# Tuning a minibinder against a Chloroflexota pyrimidine 5'-nucleotidase

The target is a pyrimidine 5'-nucleotidase from Chloroflexota: MNFNGHHPYQYILFDLDDTLYPEESGLMAAIGERITRYMVQIVGIPADDAPLRRRTYYQRYGTSLRGLMVDFNIEPEDFLAFVHNVNPADFFGPSPPLDFMLHELPLRKVIFTNADAPHSERVLNTLQVRAHFEQIFDAHTVNYITKPDPLAYHKVLAQLGVAGTSCIMVDDKPRNLIPAKDLGMTTILVGNNSGASAAIDYAVPTIFHVEAVIKNLLPVERL

The starting design is a 65-residue minibinder: LSSKDRENLELLDFLLRYLRKVLRNGGESPEGQVIIAEILRDIAATIARLEESARRAARGEPPDD

Computed backbone of the complex, before any changes:
């Protein structure tokens, strides 16, 4: 039975990097440079080869972590600690408008990230929004089988104890929304409006536009 | 309305509700005054985009994508 104006939602799953703060901050660019440094200095990949290998791993696996694990059997915890050894406070500060927006959302909120928990804590504490999130589902949570692998999404839903139809997922990567949509989640793309996909229910230019989308999915208050 | 116009109107609504909260809860402090100035700059920029969109429509020009 379809319920117009009645919502089944229990959780919003937020991506972290380039979603809760904009790509233009430069934090992910700095992390990307550290990924290249790890490839060259720790793994021994030739420097002129590393940019193509990063693109190839992203295209094939959605992350460099997965590609490096497959091809070089690296220790994922060591990789994550190395590449996230940056200070988010060098790129952004507290975000009172994000805090305000998150407070206005009447659903339970969690982080679903391909990063690790220490990086996630640093970012959320730098933004001063940590208290809004009940749980951080990081790369370790999913045994380093990260987004967009469907197993990551199944593990997160199992730990939450809910069906995908109870969830809204917010992410900046269209490919990460495909498995979410396949599991019945409502999907919101933030930032990049290029690349229409049936997997994207809503696309908005900034995190601050997400509130309007979510409010429209909830019952209209009487008046 | 274009999709850009709708996005700008939604952002303006958010900024106005945020401004209202800041004014009610501490707008008098030096920290609150800095936040108010930032919100007002963002509101002005958002209005400017809506005004340019309206001027383009009045001239018969295509909307911004």
């Amino acid at each position: 039975m379809n319920f117009n104006g009645h919502h089944p939602y229990q959780y919003i799953l937020f991506d972290l990097d380039d979603t809760l703060y904009p790509e233009e901050s430069g934090l992910m660019a700095a992390i990307g440079e550290r990924i290249t440094r790890y490839m060259v200095q720790i793994v021994g990949i030739p420097a002129d080869d590393a940019p193509l290998r990063r693109r190839t791993y992203y295209q094939r696996y959605g992350t460099s972590l997965r590609g490096l694990m497959v091809d070089f059997n690296i220790e994922p915890e060591d990789f994550l600690a190395f590449v996230h050894n940056v200070n988010p406070a060098d790129f952004f500060g507290p975000s009172p408008p994000l805090d305000f927006m998150l407070h206005e959302l009447p659903l339970r909120k969690v982080i679903f990230t391909n990063a690790d928990a220490p990086h996630s804590e640093r970012v959320l504490n730098t933004l001063q929004v940590r208290a809004h999130f009940e749980q951080i589902f990081d790369a370790h949570t999913v045994n380093y089988i990260t987004k967009p692998d469907p197993l990551a999404y199944h593990k997160v839903l199992a730990q939450l104890g809910v069906a995908g139809t109870s969830c809204i997922m917010v992410d900046d990567k269209p490919r990460n929304l495909i498995p979410a949509k396949d599991l019945g989640m409502t999907t919101i793309l933030v930032g990049n409006n290029s690349g229409a996909s049936a997997a994207i229910d809503y696309a908005v230019p900034t995190i601050f536009h997400v509130e309007a989308v979510i409010k429209n999915l909830l019952p209209v208050e009487r008046l | 309305l274009s999709s850009k116009d709708r996005e700008n109107l939604e952002l303006l609504d958010f900024l106005l509700r945020y401004l209202r909260k800041v004014l009610r809860n501490g707008g008098e402090s030096p920290e609150g005054q800095v936040i108010i100035a930032e919100i007002l700059r963002d509101i002005a920029a958002t209005i400017a985009r809506l005004e340019e969109s309206a001027r383009r429509a009045a001239r018969g020009e295509p909307p911004d994508d």

The target site is mostly helical. Its helices supply nonpolar Pro96, Pro97, Phe100, Met101, Phe208 and Ala212, along with polar or charged Glu104, His209, Glu211 and Lys215. Loops add Asn193 and Pro205.

All structures and outcomes here are computed predictions, plausible but untested by measurement. Each candidate carries a binder mutation made on the incumbent, the best design so far, and is compared with it.

## E7A

Q: What happens when Glu7, in the binder's first helix, becomes alanine?

A: The candidate is predicted to bind worse. Alanine removes a negative charge and most of the side chain. Neither this candidate nor the starting design has a reliable placement on the target, so contacts cannot explain the loss.

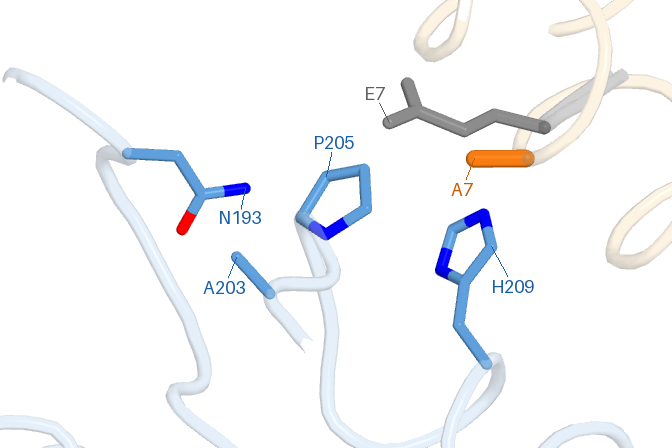
E7A is shown with the old side chain gray, the new one orange, and target residues, including Pro205 and His209, blue. The close-ups each come from a single predicted structure, whose polar contacts are dashed; the discussion ignores those that don't recur across predictions.

## E7N

Q: How does asparagine fare in place of binder Glu7?

A: Predicted binding is worse, again without a dependable pose. Asparagine is polar but neutral and shorter than glutamate, which suggests that polarity alone is insufficient here.

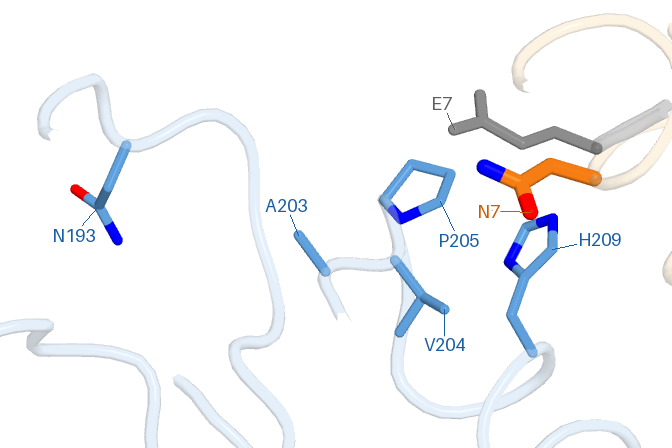
E7N appears with target Asn193, Pro205 and His209.

## F14V

Q: What follows from replacing Phe14, in the binder's first helix, with valine?

A: This version is predicted to bind worse. A broad aromatic ring gives way to a small, branched side chain less suited to helices. Either change could matter, but both poses are uncertain.

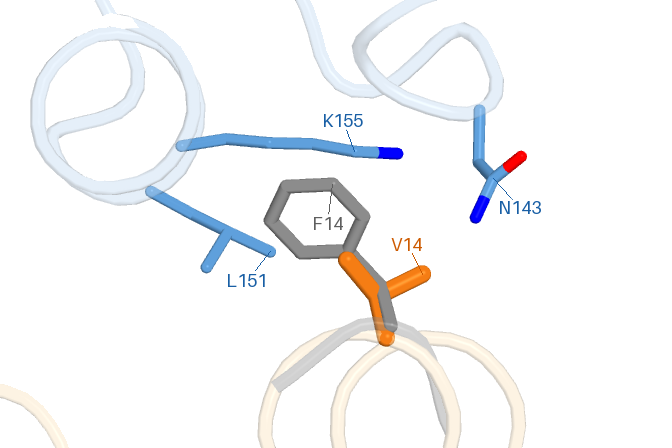
F14V is shown near target Asn143, Leu151 and Lys155, with the old binder laid onto the new pose.

## E10S

Q: What does serine do in place of the binder's first-helix Glu10?

A: Predicted binding is about the same, so the starting design stays. No contacts can be trusted, though the result suggests that glutamate brings little net benefit here.

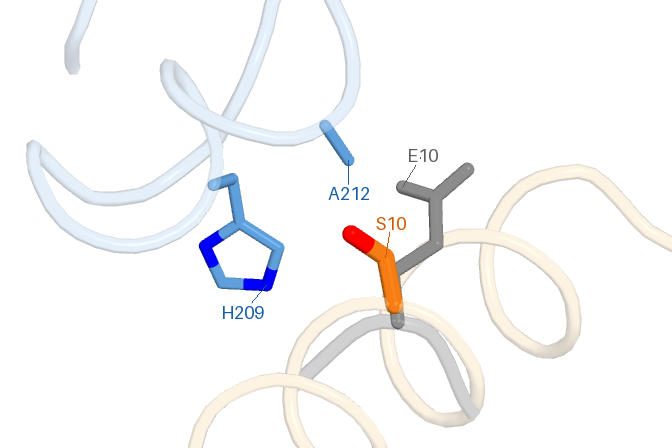
E10S appears beside target His209 and Ala212.

## Y18L

Q: How does the binder respond when its first-helix Tyr18 becomes leucine?

A: It is predicted to bind worse. Leucine is hydrophobic but lacks tyrosine's flat ring and hydroxyl. With both placements unsettled, the loss cannot be traced to a contact.

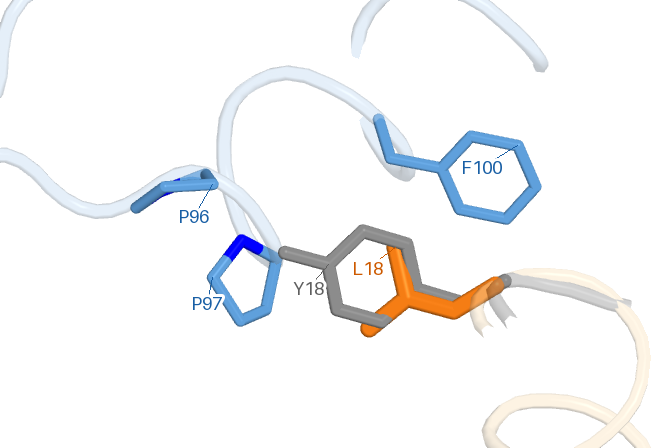
Y18L is drawn with target Pro96, Pro97 and Phe100.

## R17E

Q: What is the effect of exchanging Arg17, in the binder's first helix, for glutamate?

A: Worse binding is predicted. The side chain shortens and turns from positive to negative, so an electrostatic cost is possible, although no reliable pose shows one.

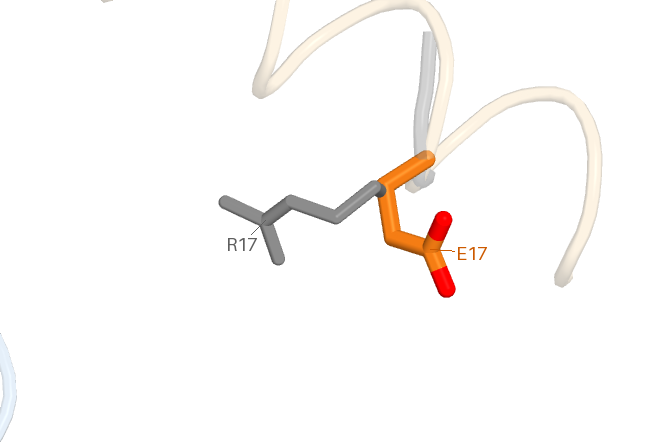
R17E is shown with the old binder laid onto the new pose and no target residue close enough to draw.

## L11V

Q: How does valine compare with Leu11 in the binder's first helix?

A: The valine candidate is predicted to bind worse. Both residues are nonpolar, so shorter reach or a weaker preference for helices may be responsible. The binding geometry remains unresolved.

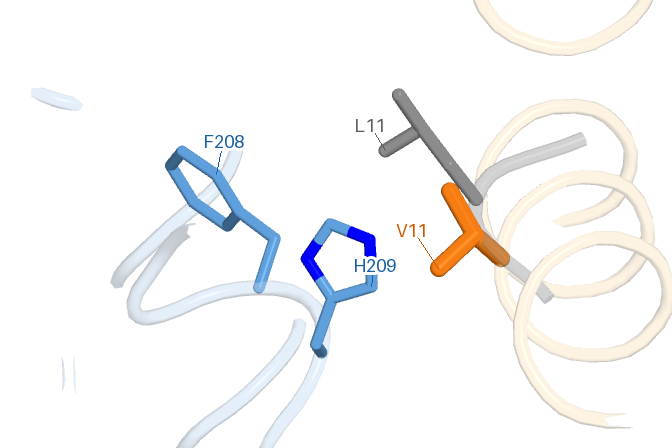
L11V appears with target Phe208 and His209.

## R17I

Q: What if binder Arg17 becomes isoleucine?

A: Binding is predicted to be worse, with no trustworthy contacts to compare. Acidic and hydrophobic replacements both fall short, hinting that arginine's positive charge or length matters.

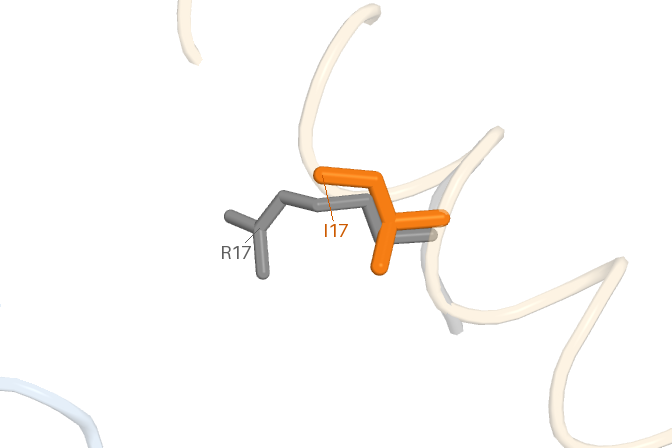
R17I is shown with the old binder superposed on the new pose and no target residue within drawing range.

## D42S

Q: What happens when Asp42, in the binder's second helix, becomes serine?

A: This candidate is predicted to bind worse. A negative charge is removed, but the uncertain poses leave the result unexplained.

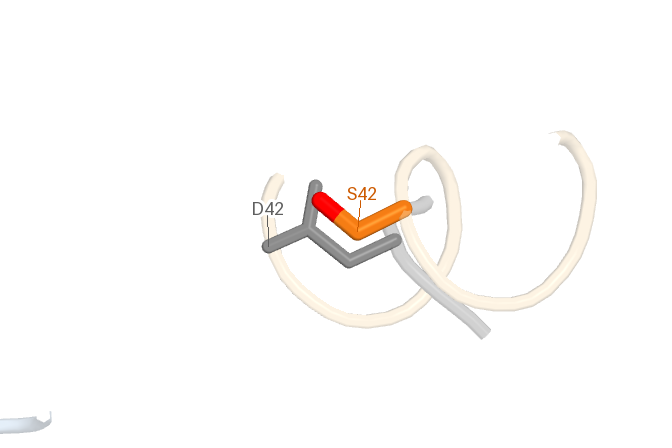
D42S is shown with no target residue near enough to draw.

## F14M

Q: How does methionine compare with binder Phe14?

A: The methionine version is predicted to bind worse, and the starting design remains the incumbent. Methionine is sizeable, nonpolar and comfortable in helices, so its loss alongside valine's hints that the ring itself matters. Neither pose is firm enough to confirm this.

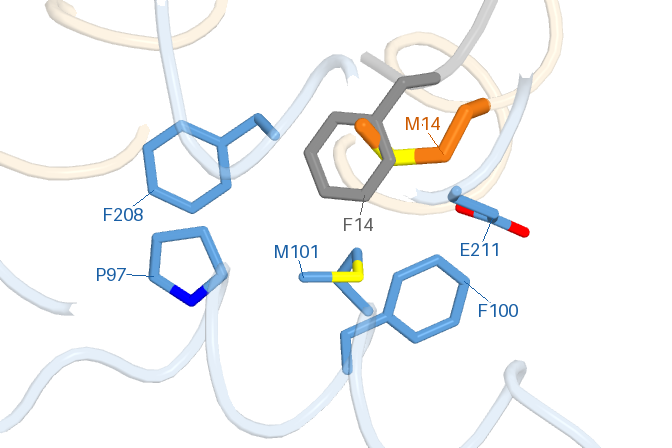
F14M appears with target Pro97, Phe100, Met101 and Phe208.

## Y18F

Q: How does phenylalanine fare in place of binder Tyr18?

A: The candidate is predicted to bind better, and Y18F becomes the incumbent. The binder now has a credible placement, with its Phe18 against target Pro96, Pro97 and Phe100.

The mutation keeps the ring and removes only the hydroxyl. Aromatic faces fit well against prolines and other aromatics, whereas a hydroxyl is costly to bury without a hydrogen-bond partner. Given leucine's earlier loss, this patch seems to favor a side chain that is flat as well as nonpolar.

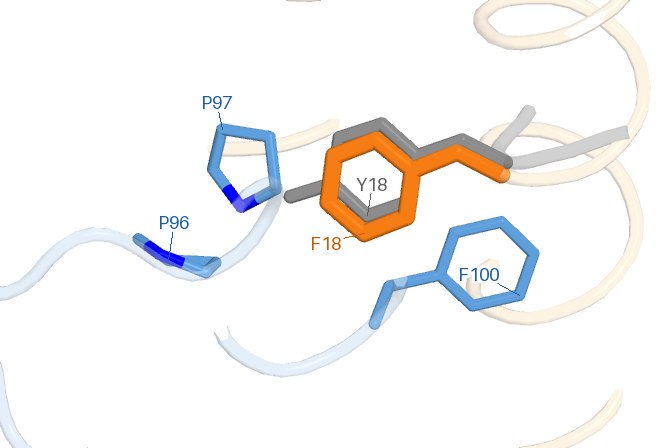
Y18F is drawn with target Pro96, Pro97 and Phe100.

## R17V

Q: What does valine do in place of binder Arg17?

A: Far worse binding is predicted. In the incumbent, Arg17 lies against target Phe100 and forms a salt bridge with target Glu211, despite the nearby positive charge of target Lys215. With valine, the binder has no dependable placement. Valine, isoleucine and glutamate are all unable to form that salt bridge, which may explain why each loses.

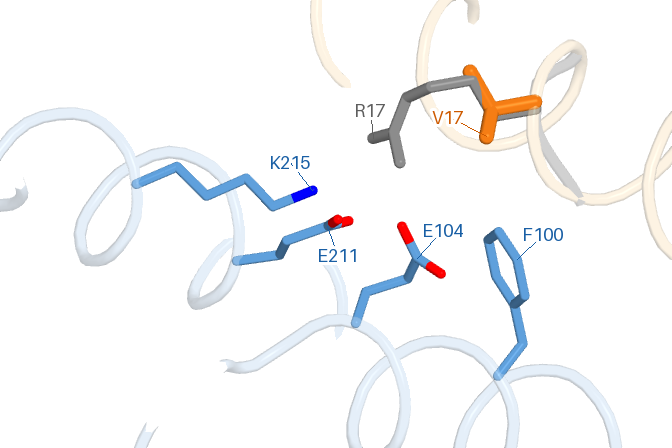
R17V is laid onto the earlier design's pose, near target Phe100, Glu104, Glu211 and Lys215.

## E10V

Q: What follows from changing binder Glu10 to valine?

A: This version is predicted to bind better, so E10V joins Y18F in the incumbent. Glu10 rests against target Ala212, whereas Val10 meets target His209. Serine also removes the charge but makes no real difference in the starting design, so the gain may come from placing a compact nonpolar group against the histidine.

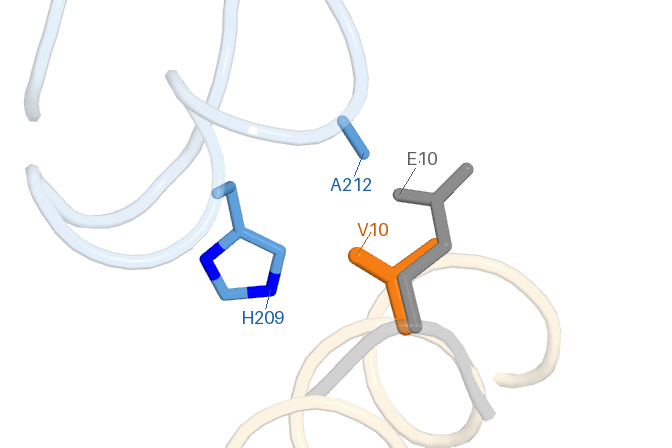
E10V appears beside target His209 and Ala212.

## F14Q

Q: What happens when binder Phe14 becomes glutamine?

A: The candidate is predicted to bind far worse. Phe14 nestles among target Pro97, Phe100, Met101 and Phe208, while the glutamine version cannot be placed reliably. A polar amide is a poor match for this hydrophobic cluster. Together with valine and methionine, the result suggests that the site prefers a large aromatic ring.

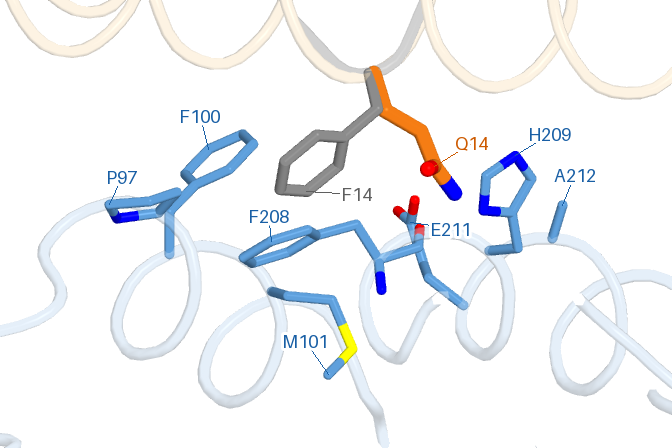
F14Q is laid onto the earlier design's pose, among target Pro97, Phe100, Met101 and Phe208.

## K21H

Q: How does histidine compare with Lys21 in the binder's first helix?

A: Better binding is predicted, and K21H is carried forward with E10V/Y18F. Both side chains touch target Phe100, so the contacts alone do not explain the gain. Histidine's mostly neutral ring may suit that aromatic neighbor better than lysine's flexible, charged chain.

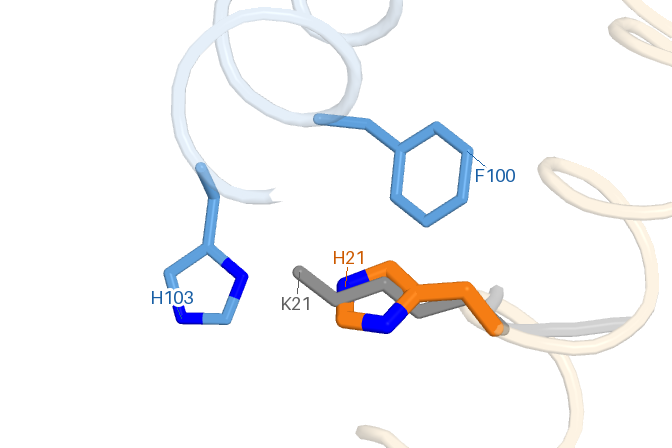
K21H is shown with target Phe100 and His103.

## E7Q

Q: What is the effect of exchanging binder Glu7 for glutamine?

A: Predicted binding is essentially unchanged, and the incumbent keeps Glu7. Both residues sit against target Pro205 and make a backbone hydrogen bond with target His209. Glutamine also leans on that histidine, without evident benefit. Since the shorter alanine and asparagine lose in the starting design, length may matter more than charge here.

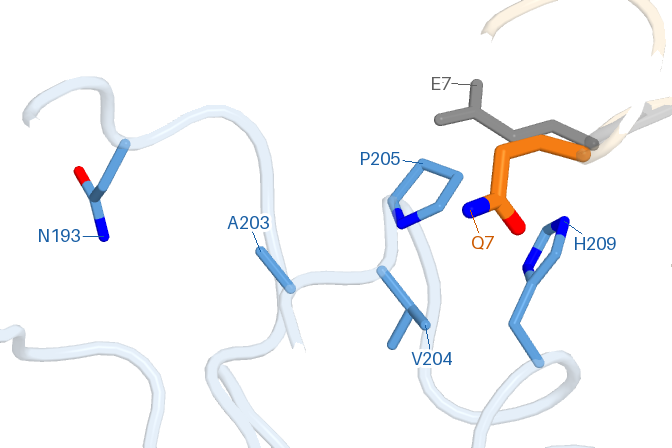
E7Q appears with target Asn193, Pro205 and His209.

## F18Y

Q: With E10V/K21H in place, what if binder Phe18 returns to tyrosine?

A: This candidate is predicted to bind worse, so Phe18 stays. Either ring contacts target Pro96, Pro97 and Phe100. The partners are unchanged, which suggests that the cost lies in bringing a hydroxyl to a nonpolar patch, in agreement with Y18F.

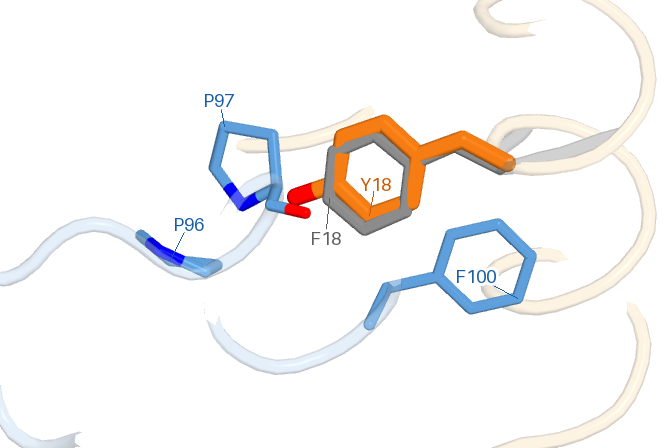
F18Y is drawn with target Pro96, Pro97 and Phe100.

## The final design

The best design overall is E10V/Y18F/K21H, which has a confidently modelled interface and is predicted to bind far better than the start. Its sequence is: LSSKDRENLVLLDFLLRFLRHVLRNGGESPEGQVIIAEILRDIAATIARLEESARRAARGEPPDD

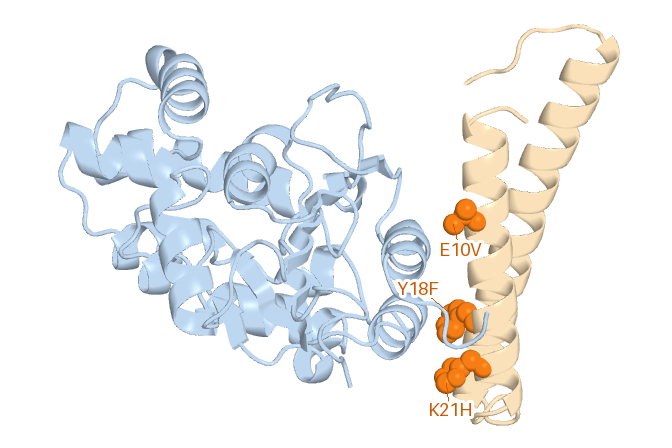
The whole final complex is shown with the target pale blue, the binder pale orange, and the side chains changed by E10V/Y18F/K21H as orange spheres.

## What this target wants

The predictions favor an interface carried by one face of the binder's first helix, with two phenylalanines at its center. Binder Phe14 meets the target's Pro97, Phe100, Met101 and Phe208, while binder Phe18 covers its Pro96, Pro97 and Phe100. Beside them, the models prefer a long, positive Arg17 that reaches target Glu211, and histidine over lysine at binder position 21, against target Phe100.

Around target His209, the favored binder residues are nonpolar Val10 and Leu11, with glutamate or glutamine at position 7. From the second helix, binder Ile35 touches target Pro96, though no candidate tests it.

The predictions argue against removing the ring at binder position 14 or 18, adding a hydroxyl at 18, shortening 7 or 11, or putting an acidic or branched nonpolar residue at 17. They also favor keeping binder Asp42 over serine, for reasons the contacts do not reveal.